Mutating an antibody Fv against a Streptomyces Tat pathway signal sequence domain protein

The target is a Tat pathway signal sequence domain protein from Streptomyces.

Target sequence: MRKFTRRAAVAAVAATAALGFSAASASATSAVTWTVTPGGAFSADAANPTLSVPNADLFCDSSSAAGTLKTGSGNAGAGLGSINNLTFSGCSLAGISFSVDVSSPLSINAESVDPNNPNRVIGTISGITASISDADGLCTASFAGPGGGNATVTGYFDNSTHQLVVNGGNLQATEADCLGLINAGDSATFNAAYDTDPAQTITAD

Starting Fv, numbered sequentially along each chain: VH: EVQLVESGGGLVQPGGSLRLSCATSGYTFNDYAIHWVRQAPGKGLEWVASIRFGSGVTNYNQRFKGRFTISLDKSKRTAYLQMNSLRAEDTAVYYCASESSLVLAYWGQGTLVTVSS VL: DIQMTQSPSSLSASVGDRVTITCRASQSLLRKRKNLLHWYQQKPGKAPKVLISYANKLESGVPSRFSGSGSGTDFTLTISSLQPEDFATYYCQHRNIQEFTFGQGTKVEIK

Here is the predicted structure of the unmutated complex.
């Protein structure tokens, strides 16, 4: 966080306000600051991540992320961390093996403490585009957000398990040639739970 | 290992109804489709219908649309084929099969349906 | 709808013979680089078993005497040296998301 923006505490609502979604709501949530312990460089692994579309589910054996989190107290929720490498292994759809490519860097954003579970921090991962393909040429597909822009996935960080959990968002298939299993315009839902290493804790100040 | 077990076959009069069951087990993921395929005595294989376990999307052979309905109980991992307005030509062994890579990789042993007065 | 025609409807052959079975589709089954055509074996009193997927891919556990060839509308299943356990009916099958079509079958009898 820049020295100048600290005192205003992100009342820089102008950008979001200028678009009419601003800022009023976002400023309220962005006034929350966060403490991350230990922060810094981390890795994270998920078992059995899943991408679901209306006609099929893509399953993987695992996913690995590497990135950084800001450390200490007083951090803005927006851009609290980044993912610089995100890989998927052992992926299949209807028994067809796939490779997955995902954009980098991705931003990790904290928004609020879950009012129904104080161990959970609600947030997003943003900056996402992805593509899948198979070696046999049966299926290719691309995923992005609405209108072809970057997508955002939603979920929470769980302080009791030290996991970054993803279970929602706005991913859509933008192009697909995939035997009708994936079609352009399909909504896609990513589900995964990433175990952080070293274990992370994210709390509201 | 994947297993499929059909049940519910038997003797029924023309115009009657029957519900077949296909119990599935041994899957560790929800990315499979269940199909019904029938075979009349001395005849070839005829695809009837399918349902995708995860999404619930159904597809039907047009010959049977309106008389046969496929459904799924996810908690029991069981597919059903409801057959109404049965005719003598519906007499067949009914197999359930599950799909992997768009191929019917696993099959049950079949259940016999006899439509006769 | 795609029609699938197998030939012959039946045949008799001796152990050790080379057997060929053909399947013709009413329209092309080629999609990109894969033919959406599969071969199944059904022994008497048993459920069908997949032998060959995508026209030419031998499935796990299937003896190497079985092979598939062809593209587009014309496909062939070959048994290079017929064995007594190959007495069965063989079906070709086309699959897309919304429909399945089986050929009428070819019965292979051992002399």
């Amino acid at each position: 966080m820049r020295k100048f923006t600290r005192r205003a505490a992100v009342a820089a609502v102008a950008a979001t306000a200028a678009l009419g979604f601003s800022a009023a709501s976002a400023s309220a949530t962005s006034a929350v600051t966060w403490t991350v312990t230990p922060g810094g460089a981390f890795s994270a692994d998920a078992a059995n991540p899943t991408l679901s579309v209306p006609n099929a589910d893509l399953f993987c054996d695992s996913s690995s992320a590497a990135g950084t989190l800001k450390t200490g107290s007083g951090n803005a929720g927006a851009g609290l961390g980044s993912i610089n490498n995100l890989t998927f292994s052992g992926c299949s759809l209807a028994g067809i093996s796939f490779s997955v490519d995902v954009s980098s860097p991705l931003s990790i954003n904290a928004e609020s403490v879950d009012p129904n579970n104080p161990n959970r921090v609600i947030g997003t991962i943003s900056g996402i585009t992805a593509s899948i393909s198979d070696a046999d040429g049966l299926c290719t597909a691309s995923f992005a957000g609405p209108g072809g822009g970057n997508a955002t996935v939603t979920g929470y960080f769980d302080n009791s398990t030290h996991q970054l959990v993803v279970n929602g968002g706005n991913l859509q298939a933008t192009e697909a040639d995939c035997l009708g299993l994936i079609n352009a315009g399909d909504s896609a839902t990513f589900n995964a739970a990433y175990d952080t290493d070293p274990a992370q804790t994210i709390t509201a100040d | 290992e994947v297993q499929l077990v059909e049940s519910g076959g038997g003797l029924v009069q023309p115009g009657g109804s029957l519900r077949l069951s296909c119990a599935t087990s041994g899957y560790t993921f929800n990315d499979y489709a269940i199909h019904w395929v029938r075979q009349a005595p001395g005849k070839g294989l005829e695809w009837v219908a399918s349902i995708r376990f995860g999404s619930g999307v159904t597809n039907y052979n047009q010959r049977f649309k309106g008389r046969f309905t496929i459904s799924l109980d996810k908690s029991k991992r069981t597919a059903y084929l409801q057959m109404n307005s049965l005719r003598a030509e519906d007499t067949a062994v009914y197999y359930c099969a599950s799909e992997s890579s768009l191929v019917l990789a696993y099959w049950g042993q079949g259940t016999l349906v006899t439509v006769s007065s | 709808d795609i029609q699938m025609t197998q030939s012959p409807s039946s045949l008799s052959a001796s152990v050790g013979d080379r057997v060929t079975i053909t399947c013709r589709a009413s329209q092309s089954l080629l999609r990109k680089r894969k033919n959406l055509l599969h071969w199944y074996q059904q022994k008497p009193g048993k459920a069908p078993k997949v032998l060959i997927s995508y026209a030419n891919k031998l499935e796990s556990g299937v003896p190497s005497r079985f092979s598939g060839s062809g593209s587009g509308t014309d496909f062939t299943l070959t048994i290079s040296s017929l064995q007594p356990e190959d007495f069965a009916t063989y079906y070709c099958q086309h699959r897309n998301i919304q429909e399945f079509t089986f050929g009428q079958g070819t019965k292979v009898e051992i002399k």

Every structure and outcome here is a model's prediction, not a laboratory measurement.

The first candidate carries light Arg31Tyr and Lys32Arg in CDR-L1. Both original residues form salt bridges with target Asp177, and light Arg31 also lies against target Leu179. Let's talk about this pair: it is predicted to help binding, and it becomes the working design. The tyrosine hydrogen-bonds to target Asp177 and the backbone of Cys178 and Leu179. The new arginine keeps the salt bridge and reaches target Gly137, Leu138 and Thr140. This wider network probably explains the gain, though neither mutation can be credited alone.

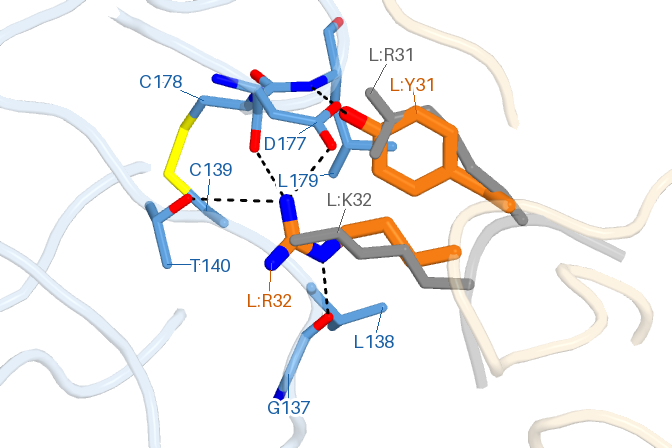
Light Arg31Tyr and Lys32Arg near target Asp177 and Leu179, with old side chains gray, new ones orange and target residues blue. In every panel, a dashed line is a polar contact in that particular model; only those that persist from model to model count as bonds in the text.

Next come heavy Ser55Asn and light Arg32His. The serine's backbone hydrogen-bonds to target Asp57, and the arginine pairs with target Asp177. Relative to the working design, this candidate is predicted to bind worse and is dropped. The model cannot place it reliably, so contacts offer no explanation.

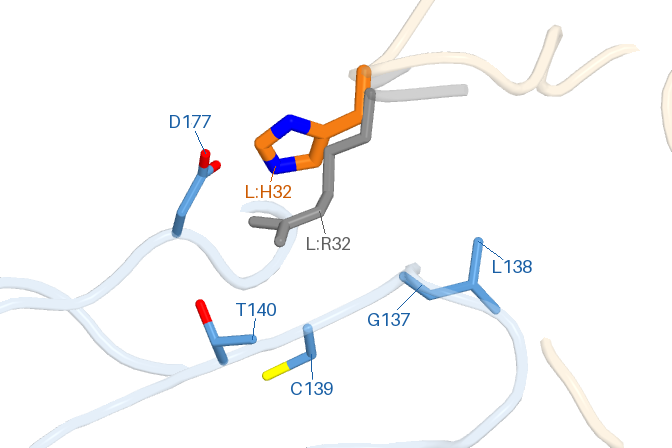
Light Arg32His near target Gly137, Thr140 and Asp177.

Heavy Gly54Ser changes a CDR-H2 residue that only grazes target Asp57 and Phe59. The predicted effect on affinity is strongly beneficial, and the mutation is kept. Serine rests against both residues, although heavy Asp31 loses a hydrogen bond to the backbone of target Ala94. A small side chain seems to fill space that glycine leaves empty.

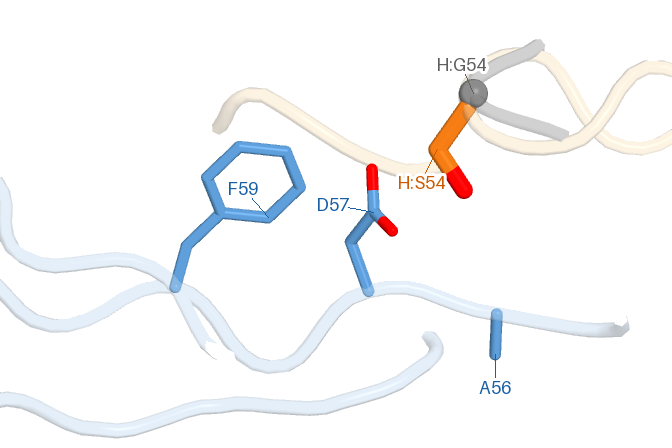
Heavy Gly54Ser near target Asp57 and Phe59, with the old binder laid onto the new pose.

Heavy Ser55Lys arrives with light Ile97His. The serine touches target Asn55 and bonds to its backbone, while the isoleucine covers target Leu179, Gly180 and Leu181. Per the model, the pair probably boosts affinity, and both join the working design. Lysine stretches along target Pro54 to Ala56, hydrogen-bonds to target Ser52 and forms a salt bridge with target Asp57. Histidine gives up target Leu181. The lysine's reach and charge are a plausible cause, but its effect is not isolated.

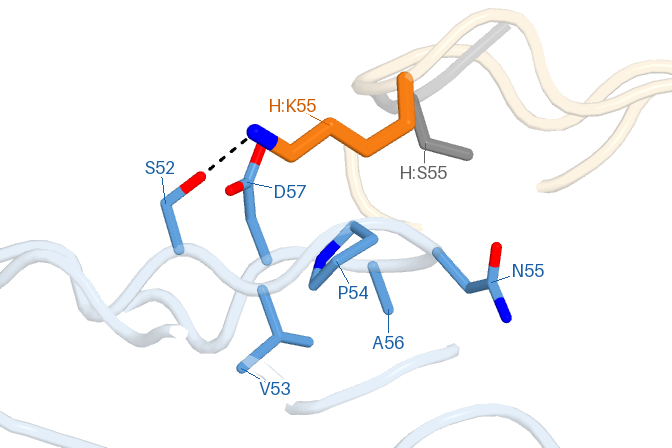
Heavy Ser55Lys beside target Ser52 through Asp57.

Heavy Asn30Arg alters a CDR-H1 residue that leans on target Phe59. When it is applied, predicted binding weakens, so asparagine stays. Arginine adds a salt bridge with target Asp61 and a bond to the backbone of target Cys60, but neighbouring heavy Phe29 loses target Phe59, Asp61 and Ser92. Accommodating the long side chain may cost more than the salt bridge returns.

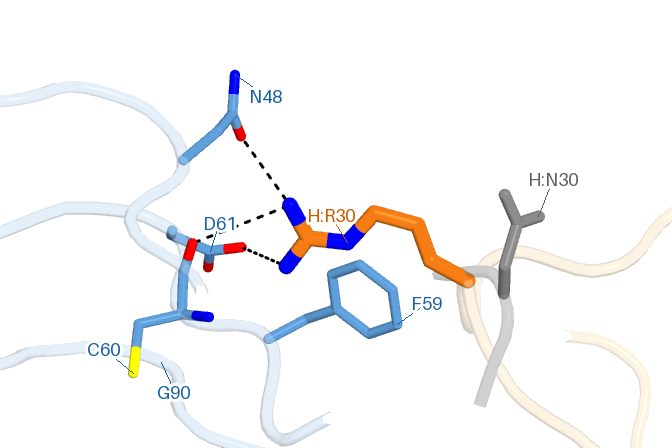
Heavy Asn30Arg near target Phe59, Cys60 and Asp61.

Another candidate combines heavy Asp31Asn and light Arg32Asn. The aspartate touches target Phe59 and Ala94 and hydrogen-bonds to target Ser92 and the Gly95 backbone. The arginine pairs with target Asp177. Consider the two together: they are expected to hurt binding, and neither is kept. Heavy Asn31 retains the packing without the hydrogen bonds, and light Asn32 trades the salt bridge for a hydrogen bond. Losing either charge could be responsible.

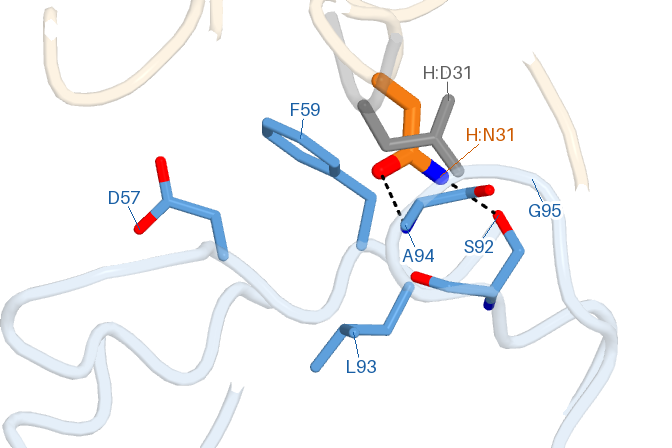
Heavy Asp31Asn near target Phe59, Ser92 and Gly95.

Heavy Asp31Thr replaces the same aspartate, now alongside heavy Ser101Ile in CDR-H3, where serine bonds to the backbone of target Ala94 and Gly95. Relative to the working design, modelled binding is far worse, and the pair is dropped. Threonine finds no lasting contact. Isoleucine settles against target Ala94, Ile96, Leu138 and Leu179, and the binder shifts. The added hydrophobic packing apparently cannot make up for the lost polar bonds.

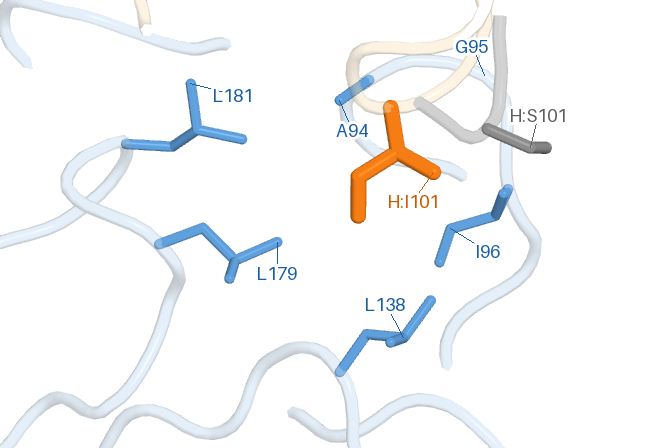
Heavy Ser101Ile near target Ile96, Leu138 and Leu179.

Heavy Ser54Arg replaces a serine that now hydrogen-bonds to target Asp57 and touches target Phe59. The expected effect on affinity is detrimental, so serine stays. Arginine forms a salt bridge with target Asp57, but heavy Asp31 loses its bond to target Ser92 and heavy Phe29 loses some packing. The site probably suits something larger than glycine yet much smaller than arginine.

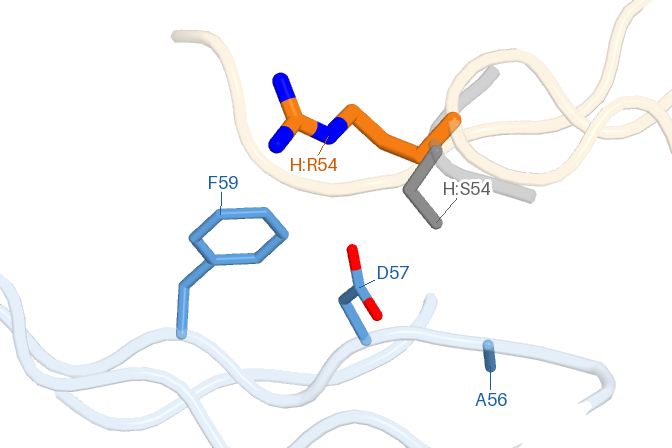
Heavy Ser54Arg near target Asp57 and Phe59.

Heavy Ser100Leu is paired with light Tyr31Phe. The serine only brushes target Ala94 and Gly95, whereas the tyrosine hydrogen-bonds to target Asp177 and the backbone from there to Leu179. Per the model, the pair probably lowers affinity sharply, and it is set aside. Leucine makes hardly any contact either. Phenylalanine preserves the ring's packing but none of its hydrogen bonds, and heavy Ser54 loses its bond to target Asp57. The missing hydroxyl is the likelier cause, though the leucine may contribute.

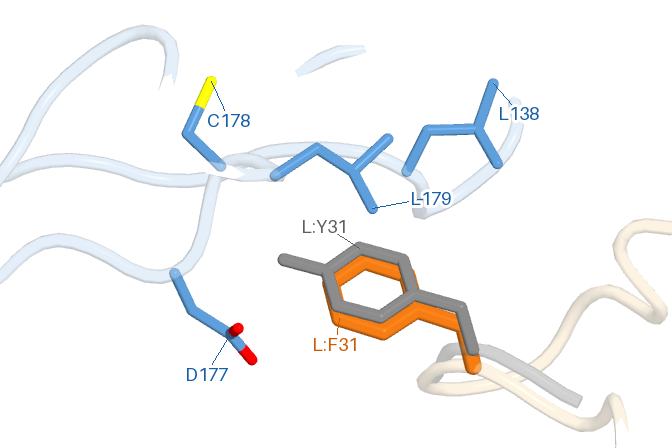
Light Tyr31Phe near target Asp177, Cys178 and Leu179.

Heavy Phe29Ile removes a ring lying across target Phe59, Cys60, Asp61 and Ser92. With it applied, predicted binding stays about the same, and the working design keeps phenylalanine. Isoleucine scarcely reaches the target, but heavy Asp31 gains a backbone bond with target Gly95 and heavy Arg52 meets target Ala94. Either these compensate, or the ring matters less than its contacts suggest.

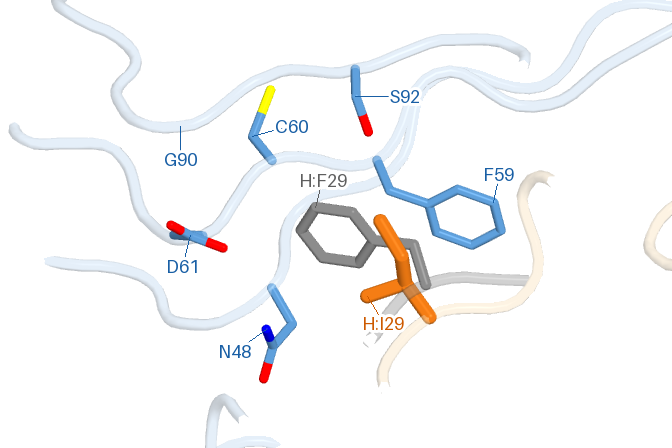
Heavy Phe29Ile near target Phe59, Asp61 and Ser92.

Next are heavy Ser101Leu and light His97Leu. The serine bonds to the backbone of target Ala94 and Gly95, and the histidine rests on target Leu179 and Gly180. Let's look at the result: little change in binding is predicted, and neither is adopted. Heavy Leu101 exchanges the bond to target Gly95 for packing on target Ile96, Leu138, Cys139 and Leu179. Light Leu97 touches target Gly180 and Leu181. The binder shifts, and gains and losses seem to cancel.

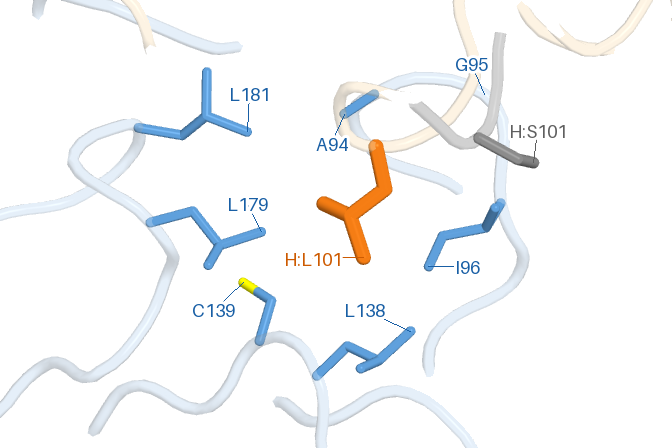
Heavy Ser101Leu near target Ile96, Leu138 and Leu179.

Heavy Ser101Lys with light Arg32Gly changes that same serine and the arginine paired with target Asp177. Against the working design, this candidate is computed to bind far worse and is discarded. Lysine forms a salt bridge with target Asp136, but glycine nearly loses touch with target Asp177, and the binder moves. The lost arginine contacts and the displacement may both count.

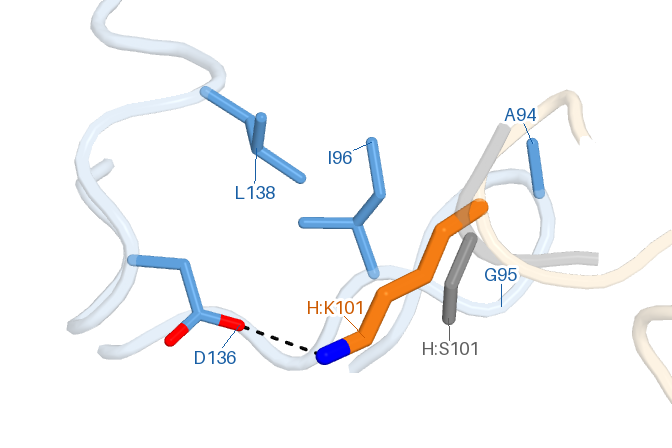
Heavy Ser101Lys near target Ile96, Asp136 and Leu138.

Heavy Lys55Arg and Val57Gln both sit in CDR-H2. The lysine links target Ser52 and Asp57 while lying along Pro54 to Ala56, and the valine touches target Asn55. The modelled effect on affinity is detrimental, so neither is kept. Glutamine keeps the valine's contact. Arginine retains the salt bridge and bonds to the backbone of target Val53, but loses the lysine's other contacts, suggesting that charge alone is not enough here.

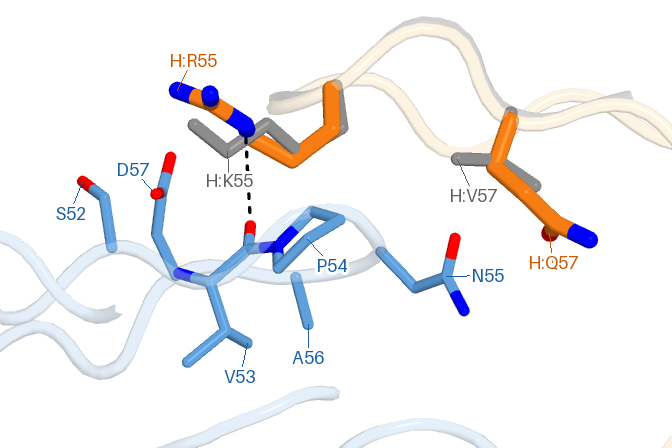
Heavy Lys55Arg and Val57Gln beside target Ser52 through Asp57.

Heavy Asp31Trp and Ser54Arg replace residues that both touch target Phe59 and hydrogen-bond to target Ser92 and Asp57, respectively. Per the model, affinity probably falls steeply, and the working design stands. Tryptophan makes no stable contact, and arginine keeps only target Phe59. Since the arginine alone does less harm, replacing the aspartate probably adds to the loss.

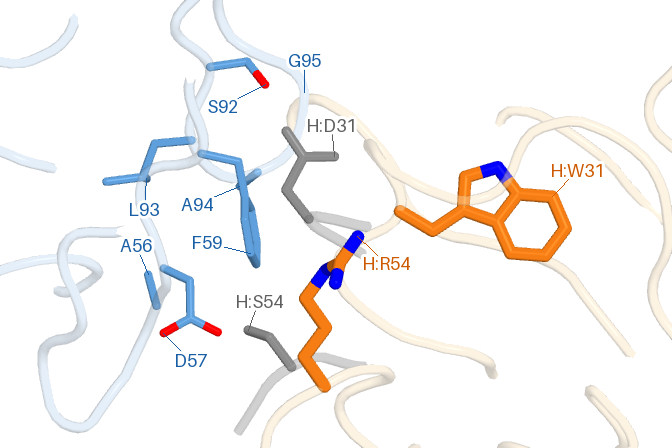
Heavy Ser54Arg and Asp31Trp near target Asp57, Phe59 and Ser92.

Heavy Asp31Tyr and Lys55Met change the aspartate bonded to target Ser92 and Gly95 and the lysine paired with target Asp57. When both are applied, binding is expected to weaken greatly, so they are dropped. Tyrosine fails to settle on the target, methionine touches only target Pro54, and the binder shifts. Removing polar anchors from both loops at once is the likely reason.

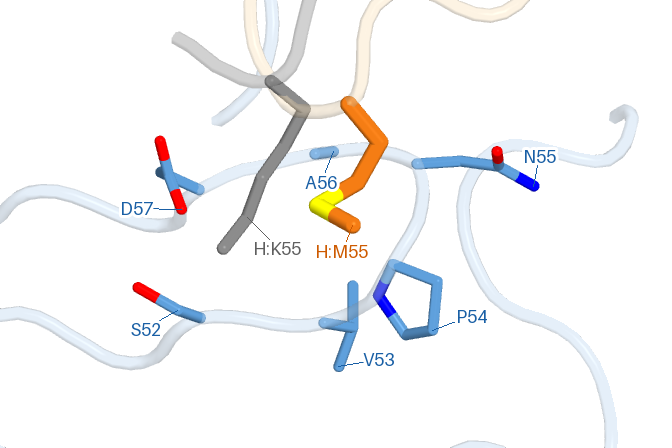
Heavy Lys55Met near target Ser52, Pro54 and Asp57.

Heavy Asn30Lys comes with light Arg32Asn. The original asparagine leans on target Phe59, and the arginine contacts target Gly137, Leu138 and Asp177. Relative to the working design, predicted binding is worse, and neither is adopted. Lysine adds a hydrogen bond to target Asn48, while heavy Phe29 loses packing. Light Asn32 bonds to the target backbone but cannot form a salt bridge, a loss that plausibly contributes.

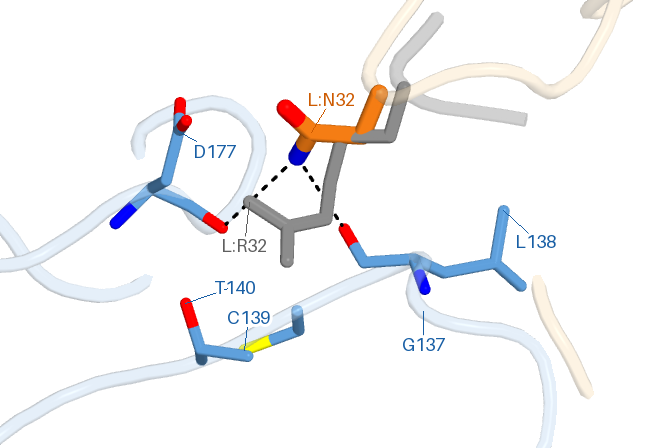
Light Arg32Asn near target Gly137, Leu138 and Asp177.

The best design carries heavy Gly54Ser and Ser55Lys with light Arg31Tyr, Lys32Arg and Ile97His. Its interface is modelled with confidence, and it is predicted to bind far better than the start.

Its sequence: VH: EVQLVESGGGLVQPGGSLRLSCATSGYTFNDYAIHWVRQAPGKGLEWVASIRFSKGVTNYNQRFKGRFTISLDKSKRTAYLQMNSLRAEDTAVYYCASESSLVLAYWGQGTLVTVSS VL: DIQMTQSPSSLSASVGDRVTITCRASQSLLYRRKNLLHWYQQKPGKAPKVLISYANKLESGVPSRFSGSGSGTDFTLTISSLQPEDFATYYCQHRNHQEFTFGQGTKVEIK

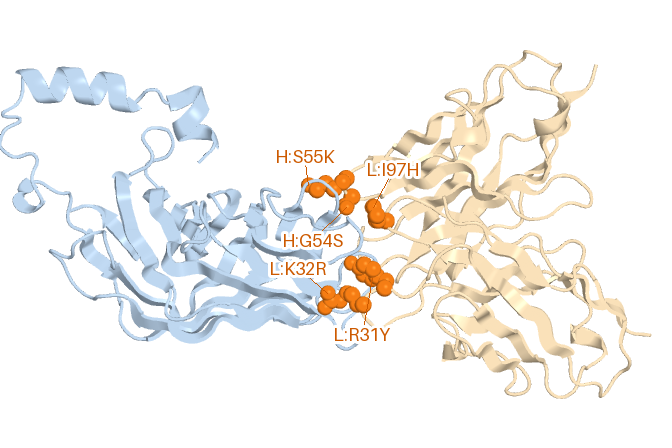
The final complex, with the target pale blue, the binder pale orange and side chains that differ from the start as orange spheres.

Against this target, the predictions favor well-fitted polar side chains. Around target Asp57 and Phe59, they favor a small serine at heavy 54, the only gain traced to a single mutation, and lysine at heavy 55. At the target loop from Ser92 to Gly95, they favor aspartate at heavy 31. Around target Asp177, they favor tyrosine with its hydroxyl at light 31 and arginine at light 32. Every candidate replacing heavy Asp31, heavy Lys55 or light Arg32 fares worse, though each carries a second mutation.

Heavy 29 tolerates isoleucine, and heavy 101 and light 97 together tolerate leucine, without predicted gain. The predictions argue against arginine at heavy 30 or 54, even with a new salt bridge, and against aromatic rings at heavy 31. Larger side chains at heavy 101 deserve caution, since every candidate carrying one shifts the binder on the target.